The binder covered a stretch of a bacterial MarR family protein that ran from a pair of tryptophans, past several arginines and the polar start of a helix, to a patch of charged residues around a proline. It was a minibinder of 71 residues, with its first helix laid along this surface and its second mostly standing back. All structures and outcomes described here were predicted by computation, and none was measured in an experiment.

Target sequence: MSGRFRYRRVYDDASSADEARVLVDRVWPRGVRKEELDLTEWLREVAPSTELRQWYSHQPEKFAEFRRRYRAQLRAPDRRRAVEHLDELARRGDVVLLTATRDADHSQAAVLAEWLNERQP

Starting binder sequence: QYTAEEYPIALRMIADEAKDDKELVESEDLAAGVKSSPAERAQRRQQRRQQRRQRYQQARRQYLQALRQAQ

Structure prediction before any mutation:
Amino acid sequence: MSGRFRYRRVYDDASSADEARVLVDRVWPRGVRKEELDLTEWLREVAPSTELRQWYSHQPEKFAEFRRRYRAQLRAPDRRRAVEHLDELARRGDVVLLTATRDADHSQAAVLAEWLNERQP
Amino acid sequence: QYTAEEYPIALRMIADEAKDDKELVESEDLAAGVKSSPAERAQRRQQRRQQRRQRYQQARRQYLQALRQAQ
Repeated sequence: MSGRFRYRRVYDDASSADEARVLVDRVWPRGVRKEELDLTEWLREVAPSTELRQWYSHQPEKFAEFRRRYRAQLRAPDRRRAVEHLDELARRGDVVLLTATRDADHSQAAVLAEWLNERQP
Repeated sequence: QYTAEEYPIALRMIADEAKDDKELVESEDLAAGVKSSPAERAQRRQQRRQQRRQRYQQARRQYLQALRQAQ
């Protein structure tokens, strides 16, 4: 019963679904060519700020505060166009958010999927 | 409707983007499967700086307008 947004690691994903496939990392995943990902889009504009990413440094004990700060960034005017674009994709079908982060459950992709699903009717 | 408090976050995030311009240009090359010359990479960084300045000024104007509407 989850919403239209899911998330997966780019290294664990297989291109087999009729979904929009959106990379939400700020930088390109190491060791991966574009043709290997079958991307609909690389939407780096929605990623956390570099300062927030560096502060978090993949430390799971910081996840609750990271989630709070990233959600605040998603509400900022500078993110509005990217968020509206994701909402539009979700009206046409399911969307998988892709990330290279090793622990995807404590990643920006997980926070973003959760936040976007909360906003859907 | 954004509040006057949300614009300072946006301004900080736009300014923060400068920290990874080099990495972003390198990432674009990786995504496209090409190797750009140093001159081409420098030109793309320059373009990012110009676009970022425009976005920053636009966001700043909206912020000042929101402050005037609040007082």

At one end of the starting complex, binder residues Y2, Y7, I9, A10, M13 and I14 lay against the target segment from Q73 to R80. In the middle, the binder's D16 and D20 made polar contacts around target T50. At the other end, binder residues from E23 to A31 met target R26, V27, W28, W42 and R44. Each variant was made from the best design so far, called the baseline, and compared with it.

The first variant, E17H/R55A, was predicted to weaken binding greatly. Binder E17 had sat near the like charge of target D78, which binder R55 only grazed. Removing a repulsion might have been expected to help, but the variant could not be placed reliably on the target, so there were no new contacts to explain the loss. The starting design remained the baseline.

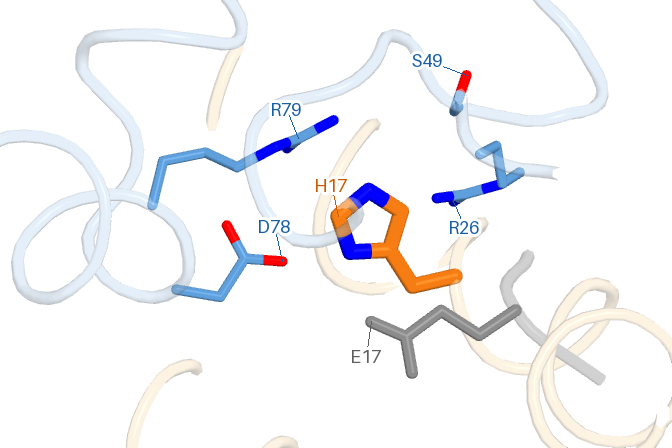
E17H is shown with target R26, S49, D78 and R79, with the old side chain in gray, the new one in orange and the target's residues in blue. Here and below, any dashes link polar atoms that lie close in one sampled model; a bond that most other predictions lack is treated as absent in the text.

Carrying A10K/L24Q, the modelled complex appeared far less stable than the baseline. Binder A10 had rested on target D78, and binder L24 on target R26 and R44; afterwards, no dependable binding arrangement emerged. Lysine may have been too large for the alanine's place, or glutamine too polar for the leucine's. Both changes were dropped.

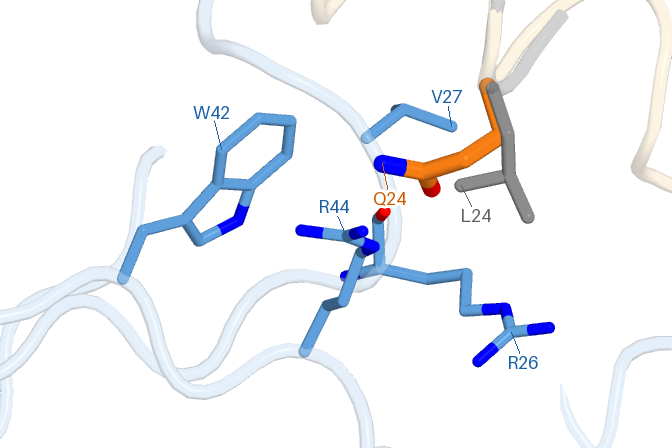
L24Q is shown with target R26, V27, W42 and R44, with the variant laid onto the earlier design's pose.

Next came L24I: predicted binding improved over the baseline. Isoleucine lay against target R26 and R44 just as leucine had, so the contacts alone did not explain the gain. Arginine carries its charge on a hydrocarbon stem against which nonpolar groups can settle, and isoleucine, which branches closer to the backbone, may have fitted those stems better. L24I was carried forward.

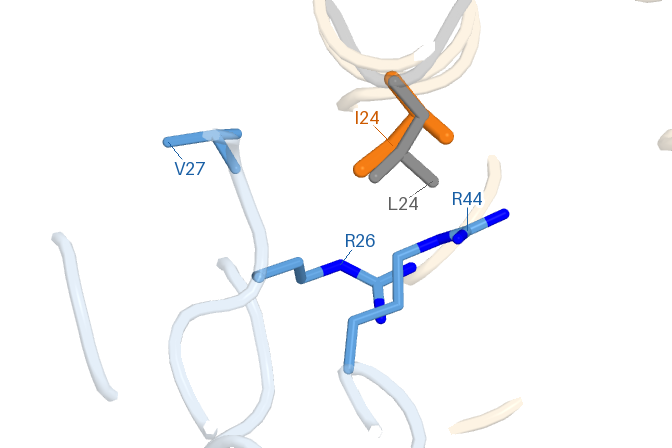
L24I is shown with target R26, V27 and R44.

E40Q was likely a wash for computed binding. Position 40, in the binder's second helix, made no lasting contact with the target as either glutamate or glutamine, so its charge probably had little to act on. The baseline stood.

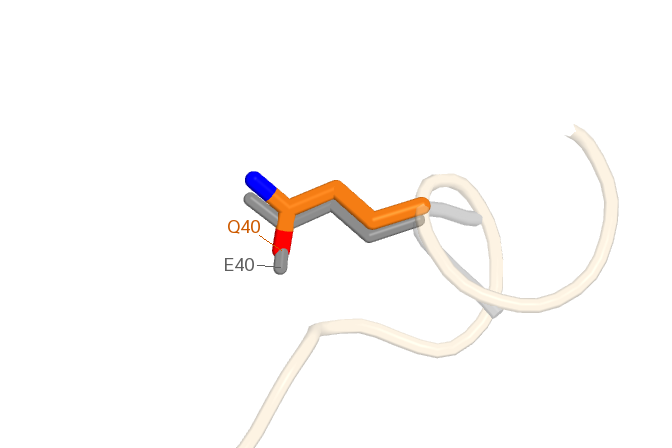
E40Q is shown, with no target residue near enough to draw.

Given A4P/K22A, the variant was expected to roughly equal the baseline in binding. Both positions lay in the first helix, and neither engaged the target steadily before or after. A salt bridge that binder R55 made with target D78 in the baseline disappeared without evident cost. Neither change was kept.

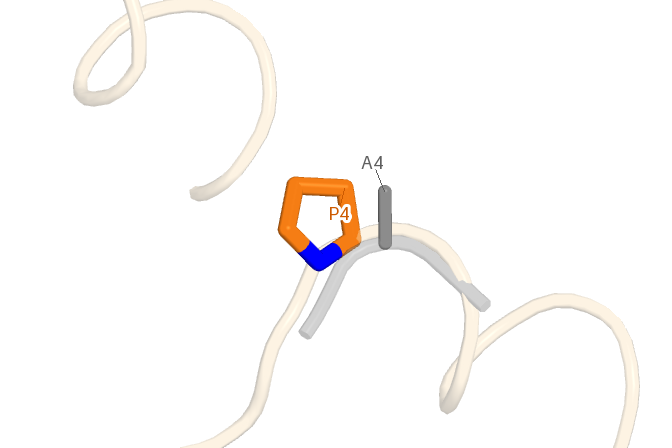
A4P is shown, with no target residue within drawing range.

The I9T/A18E variant lost a great deal of predicted affinity and was set aside. Binder I9 had leaned on target Q73 and A76, and the smaller, more polar threonine held neither. Binder position 18 had no steady contact in either form. The lost packing offered a plausible cause, although the new charge at 18 could also have contributed.

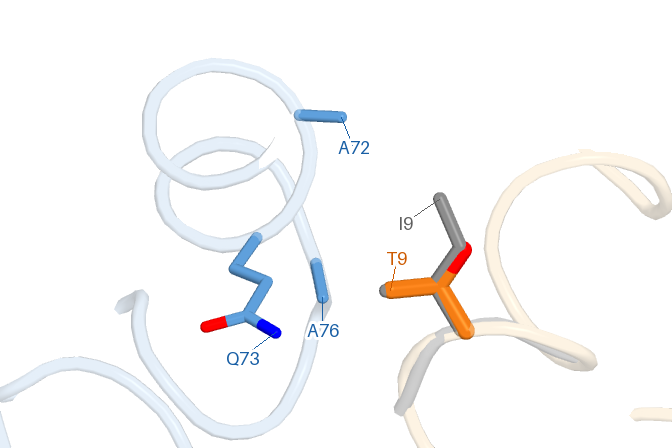
I9T is shown with target A72, Q73 and A76.

What P8G/S37T did to modelled binding was to strengthen it greatly. Neither binder position 8, in the first helix, nor 37, in the loop between the helices, touched the target consistently before or after. Elsewhere, binder A10 gained contact with target P77, while binder D20 lost its packing against target T50. Proline restricts the backbone and lacks an amide hydrogen, so its removal may have let the helix settle differently, but the two changes were not separated. Both joined L24I in the baseline.

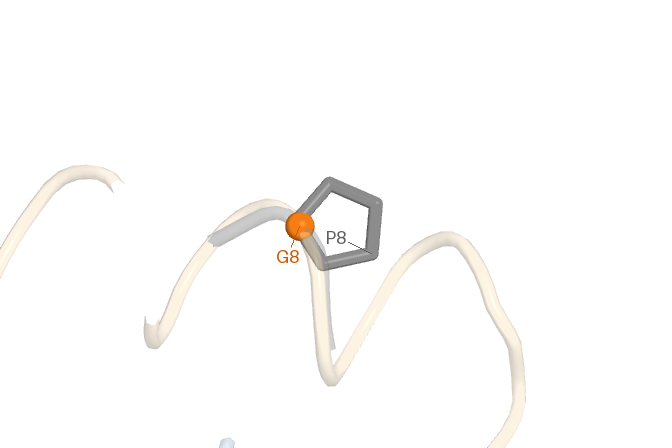
P8G is shown, with no target residue near enough to draw.

With G8P/I24L, which restored two starting residues, the computed complex appeared much less stable. Binder L24 touched target R26 but not R44, whereas isoleucine had reached both. Binder A10 also slipped from target P77 to D78, and binder I9 lost target A72. The binder's T37, still present, was evidently not enough to preserve the gains, though the cost of each reversal remained unknown. The baseline retained G8 and I24.

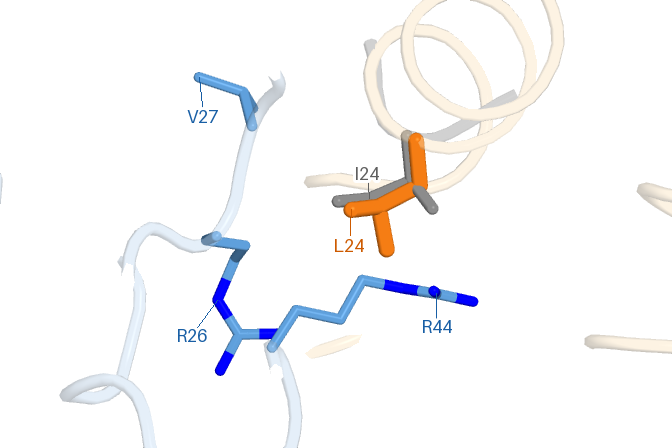
I24L is shown with target R26, V27 and R44.

Then came M13Q: predicted binding held about steady. Like methionine, glutamine fitted against target Q73 and R79, and it added hydrogen bonds to both and to target D78. Such bonds replace ones that polar groups already make with water, which may be why they brought no net gain. The baseline kept methionine.

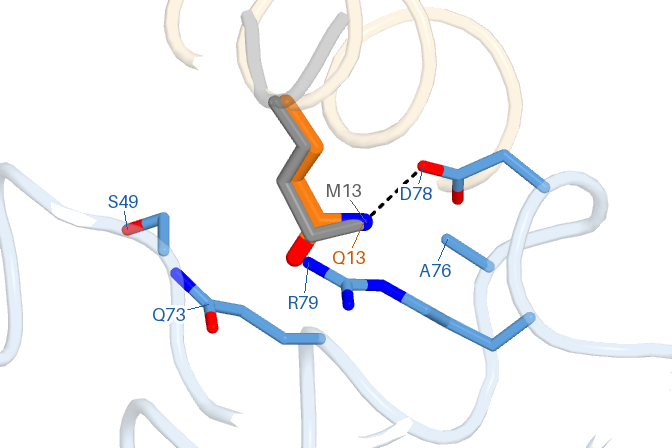
M13Q is shown with target S49, Q73, A76, D78 and R79.

I14Y/R48F was likely a setback for modelled binding. Tyrosine preserved the contact of binder position 14 with target D78. In the second helix, phenylalanine removed a positive charge from beside target R44 but scarcely reached that residue. The contacts gave no clear cause for the loss, and neither aromatic residue was adopted.

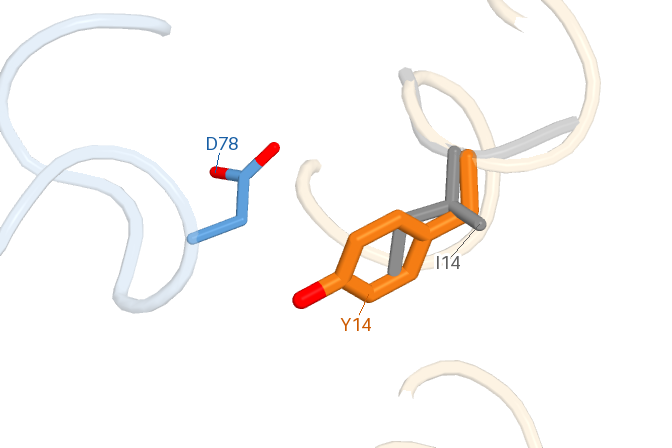
I14Y is shown with target D78.

Given Y2L/R48Y, the variant was expected to fall far short of the baseline. Y2, in the binder's opening loop, had spanned target P77 and R80, whereas leucine reached only P77. Tyrosine at 48 relieved the repulsion with target R44 but merely brushed it. An aromatic ring offers a broad face to both proline and arginine, so its loss at position 2 was a reasonable suspect, though not an isolated one. The pair was discarded.

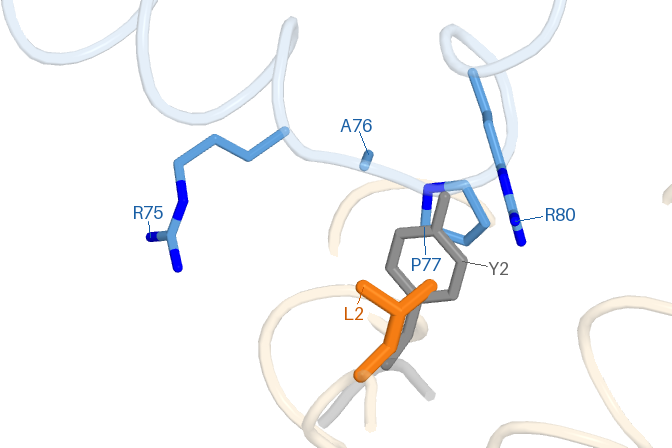
Y2L is shown with target R75, A76, P77 and R80.

The R12K variant kept about the same predicted affinity. Binder R12 had formed a salt bridge with target E51, and the shorter lysine found no steady partner. Salt bridges exposed to water often contribute little, and this may have been such a case. Arginine stayed in the baseline.

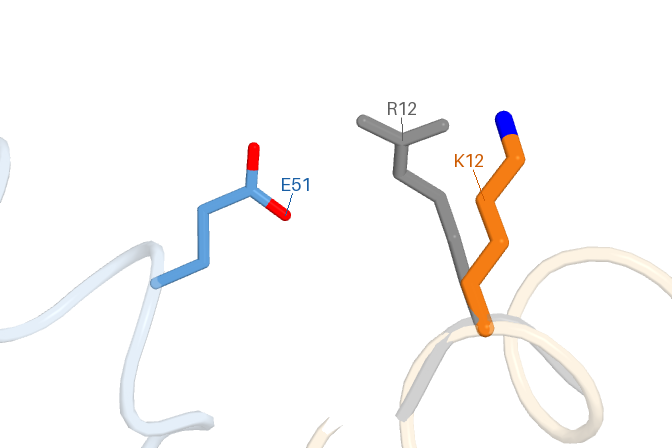
R12K is shown with target E51.

The computed effect of R12N/D16K was to weaken binding. Binder D16 had nestled against target S49, T50 and E51, accepting hydrogen bonds from the backbone of the last two despite the negative charge of E51. Lysine turned that repulsion into a salt bridge but gave up the backbone bonds, while binder N12 hardly reached E51. The start of a helix exposes backbone NH groups that suit a short carboxylate, and the new bridge probably did not repay what was lost. Neither change was retained.

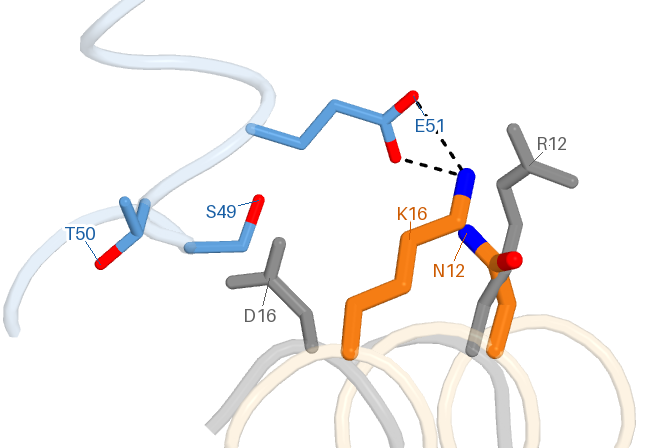
D16K and R12N are shown with target S49, T50 and E51.

Carrying A31I, the modelled complex appeared about as stable as the baseline. Isoleucine met target W28 and W42, as alanine had. However, binder S27 lost its hydrogen bond to the target's W28 backbone, binder L30 left that tryptophan, and binder I24 left target R26. Any benefit of the larger side chain may have been spent in displacing its neighbours, and alanine was kept.

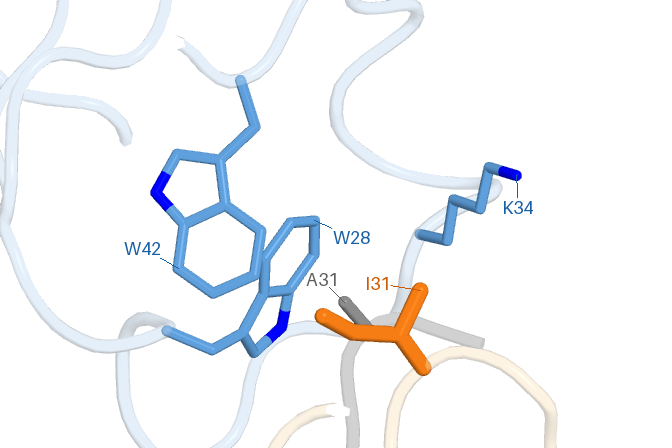
A31I is shown with target W28, K34 and W42.

D16H followed: predicted binding deteriorated, and the change was dropped. Histidine touched only target E51, without the contacts to S49 and T50 or the backbone hydrogen bonds. Because this change came alone, it showed the aspartate's value directly, and it suggested that those interactions outweighed the nearby like charge.

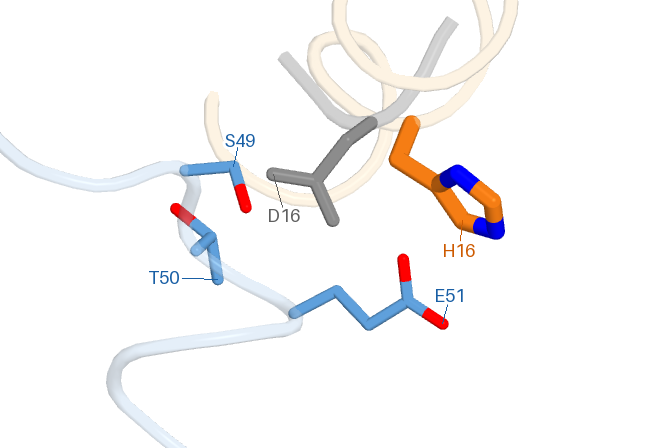
D16H is shown with target S49, T50 and E51.

I14G was likely a step backward in computed affinity. Glycine had no side chain to rest on target D78, and elsewhere binder Y2 lost target R80 and binder R55 lost its bridge to D78. Either the missing packing or glycine's tendency to loosen a helix could have been responsible. Isoleucine stayed.

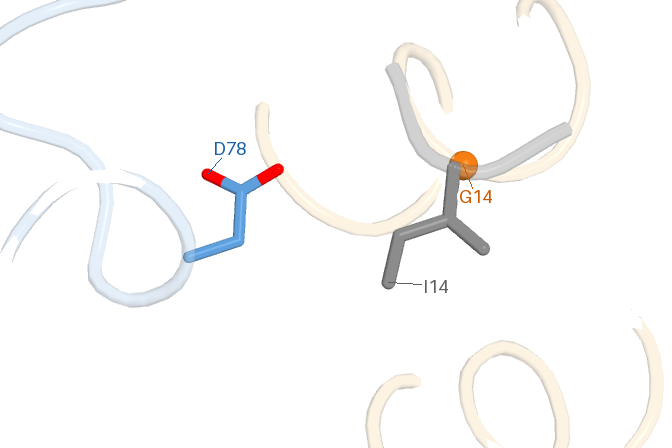
I14G is shown with target D78.

Given D16T/S27L, the variant was expected to bind far more weakly than the baseline. Threonine at 16 kept only a contact with target E51. Leucine at 27 still met target V27 and W28, but lost the serine's contact with W42 and its hydrogen bond to the W28 backbone. Giving up backbone bonds at two separate sites plausibly accounted for the size of the loss, and the pair was rejected.

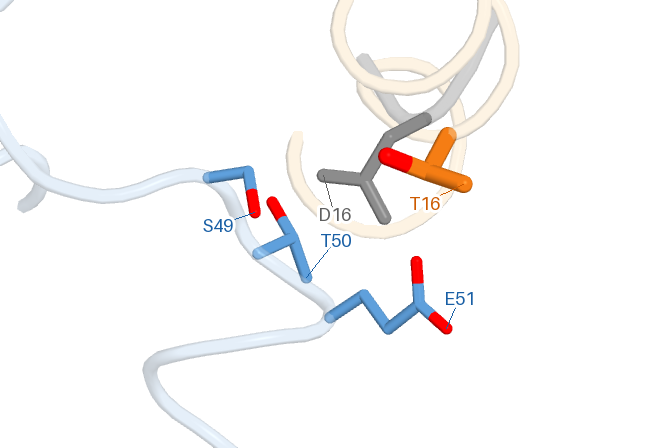
D16T is shown with target S49, T50 and E51.

The Y7F/E17D variant roughly kept its modelled affinity. Phenylalanine lay on target P77 as tyrosine had, suggesting that the ring sufficed for that contact. Aspartate at 17 exchanged a repulsion with target D78 for a salt bridge with target R26, yet the pair brought no clear benefit, and the baseline was unchanged.

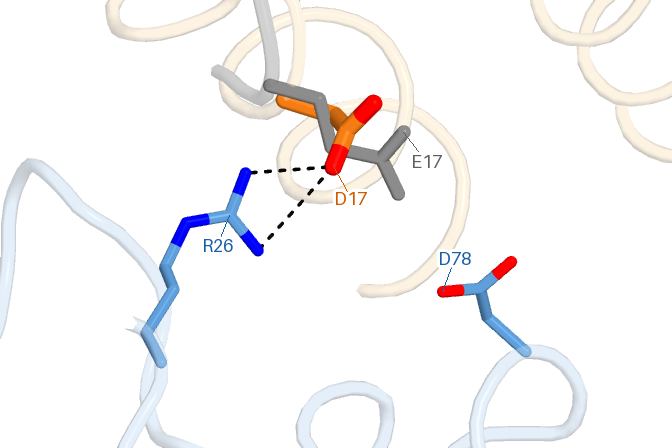
E17D is shown with target R26 and D78.

What Y2M/R55K did to predicted binding was to weaken it sharply. Methionine, like leucine before it, reached target P77 but not R80. Lysine at 55 lost the salt bridge to target D78, and binder I14 also came away from that residue. The bridge had vanished harmlessly in other variants, so suspicion again fell on the missing tyrosine, although it was never changed alone. Neither change was kept.

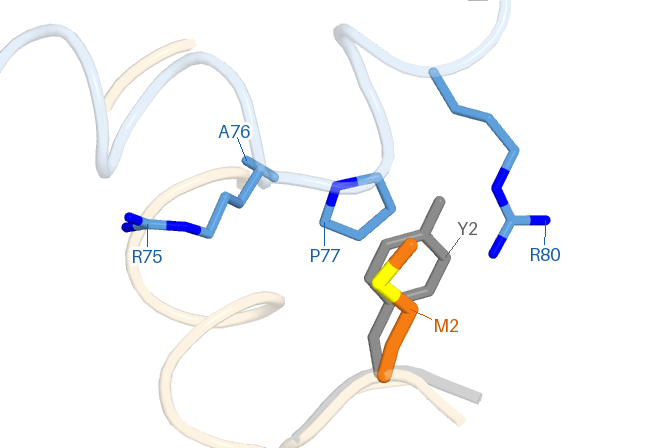
Y2M is shown with target R75, A76, P77 and R80.

The best design overall therefore carried P8G/L24I/S37T. It was predicted to bind far better than the starting design, and its interface was modelled with confidence.

Final binder sequence: QYTAEEYGIALRMIADEAKDDKEIVESEDLAAGVKSTPAERAQRRQQRRQQRRQRYQQARRQYLQALRQAQ

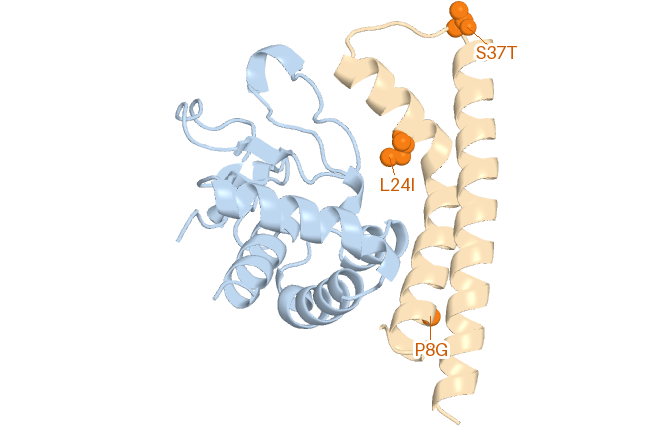
The whole final complex is shown with the target in pale blue, the binder in pale orange and the side chains that differ from the start as orange spheres.

Taken together, the predictions favored a binder held at both ends and in the middle of this surface. At one end, they favored tyrosine at binder position 2 against target P77 and R80, and nonpolar packing from I9 and I14, though only I14 was examined alone. In the middle, they favored aspartate at 16, bonded to the backbone of target T50 and E51. At the other end, they preferred isoleucine to leucine at 24, against target R26 and R44, and probably a small hydrogen-bonding residue at 27 beside the tryptophans. Away from the interface, they favored the binder's G8 and T37 as a pair.

Extra hydrogen bonds at binder position 13 and extra bulk at 31 offered no predicted advantage, and no variant that relieved a like-charge contact came out ahead. The changes to avoid, by these predictions, were chiefly those that stripped packing from the target's A72 to R80 segment or traded away the backbone hydrogen bonds of binder D16, even for a seemingly better match of charges.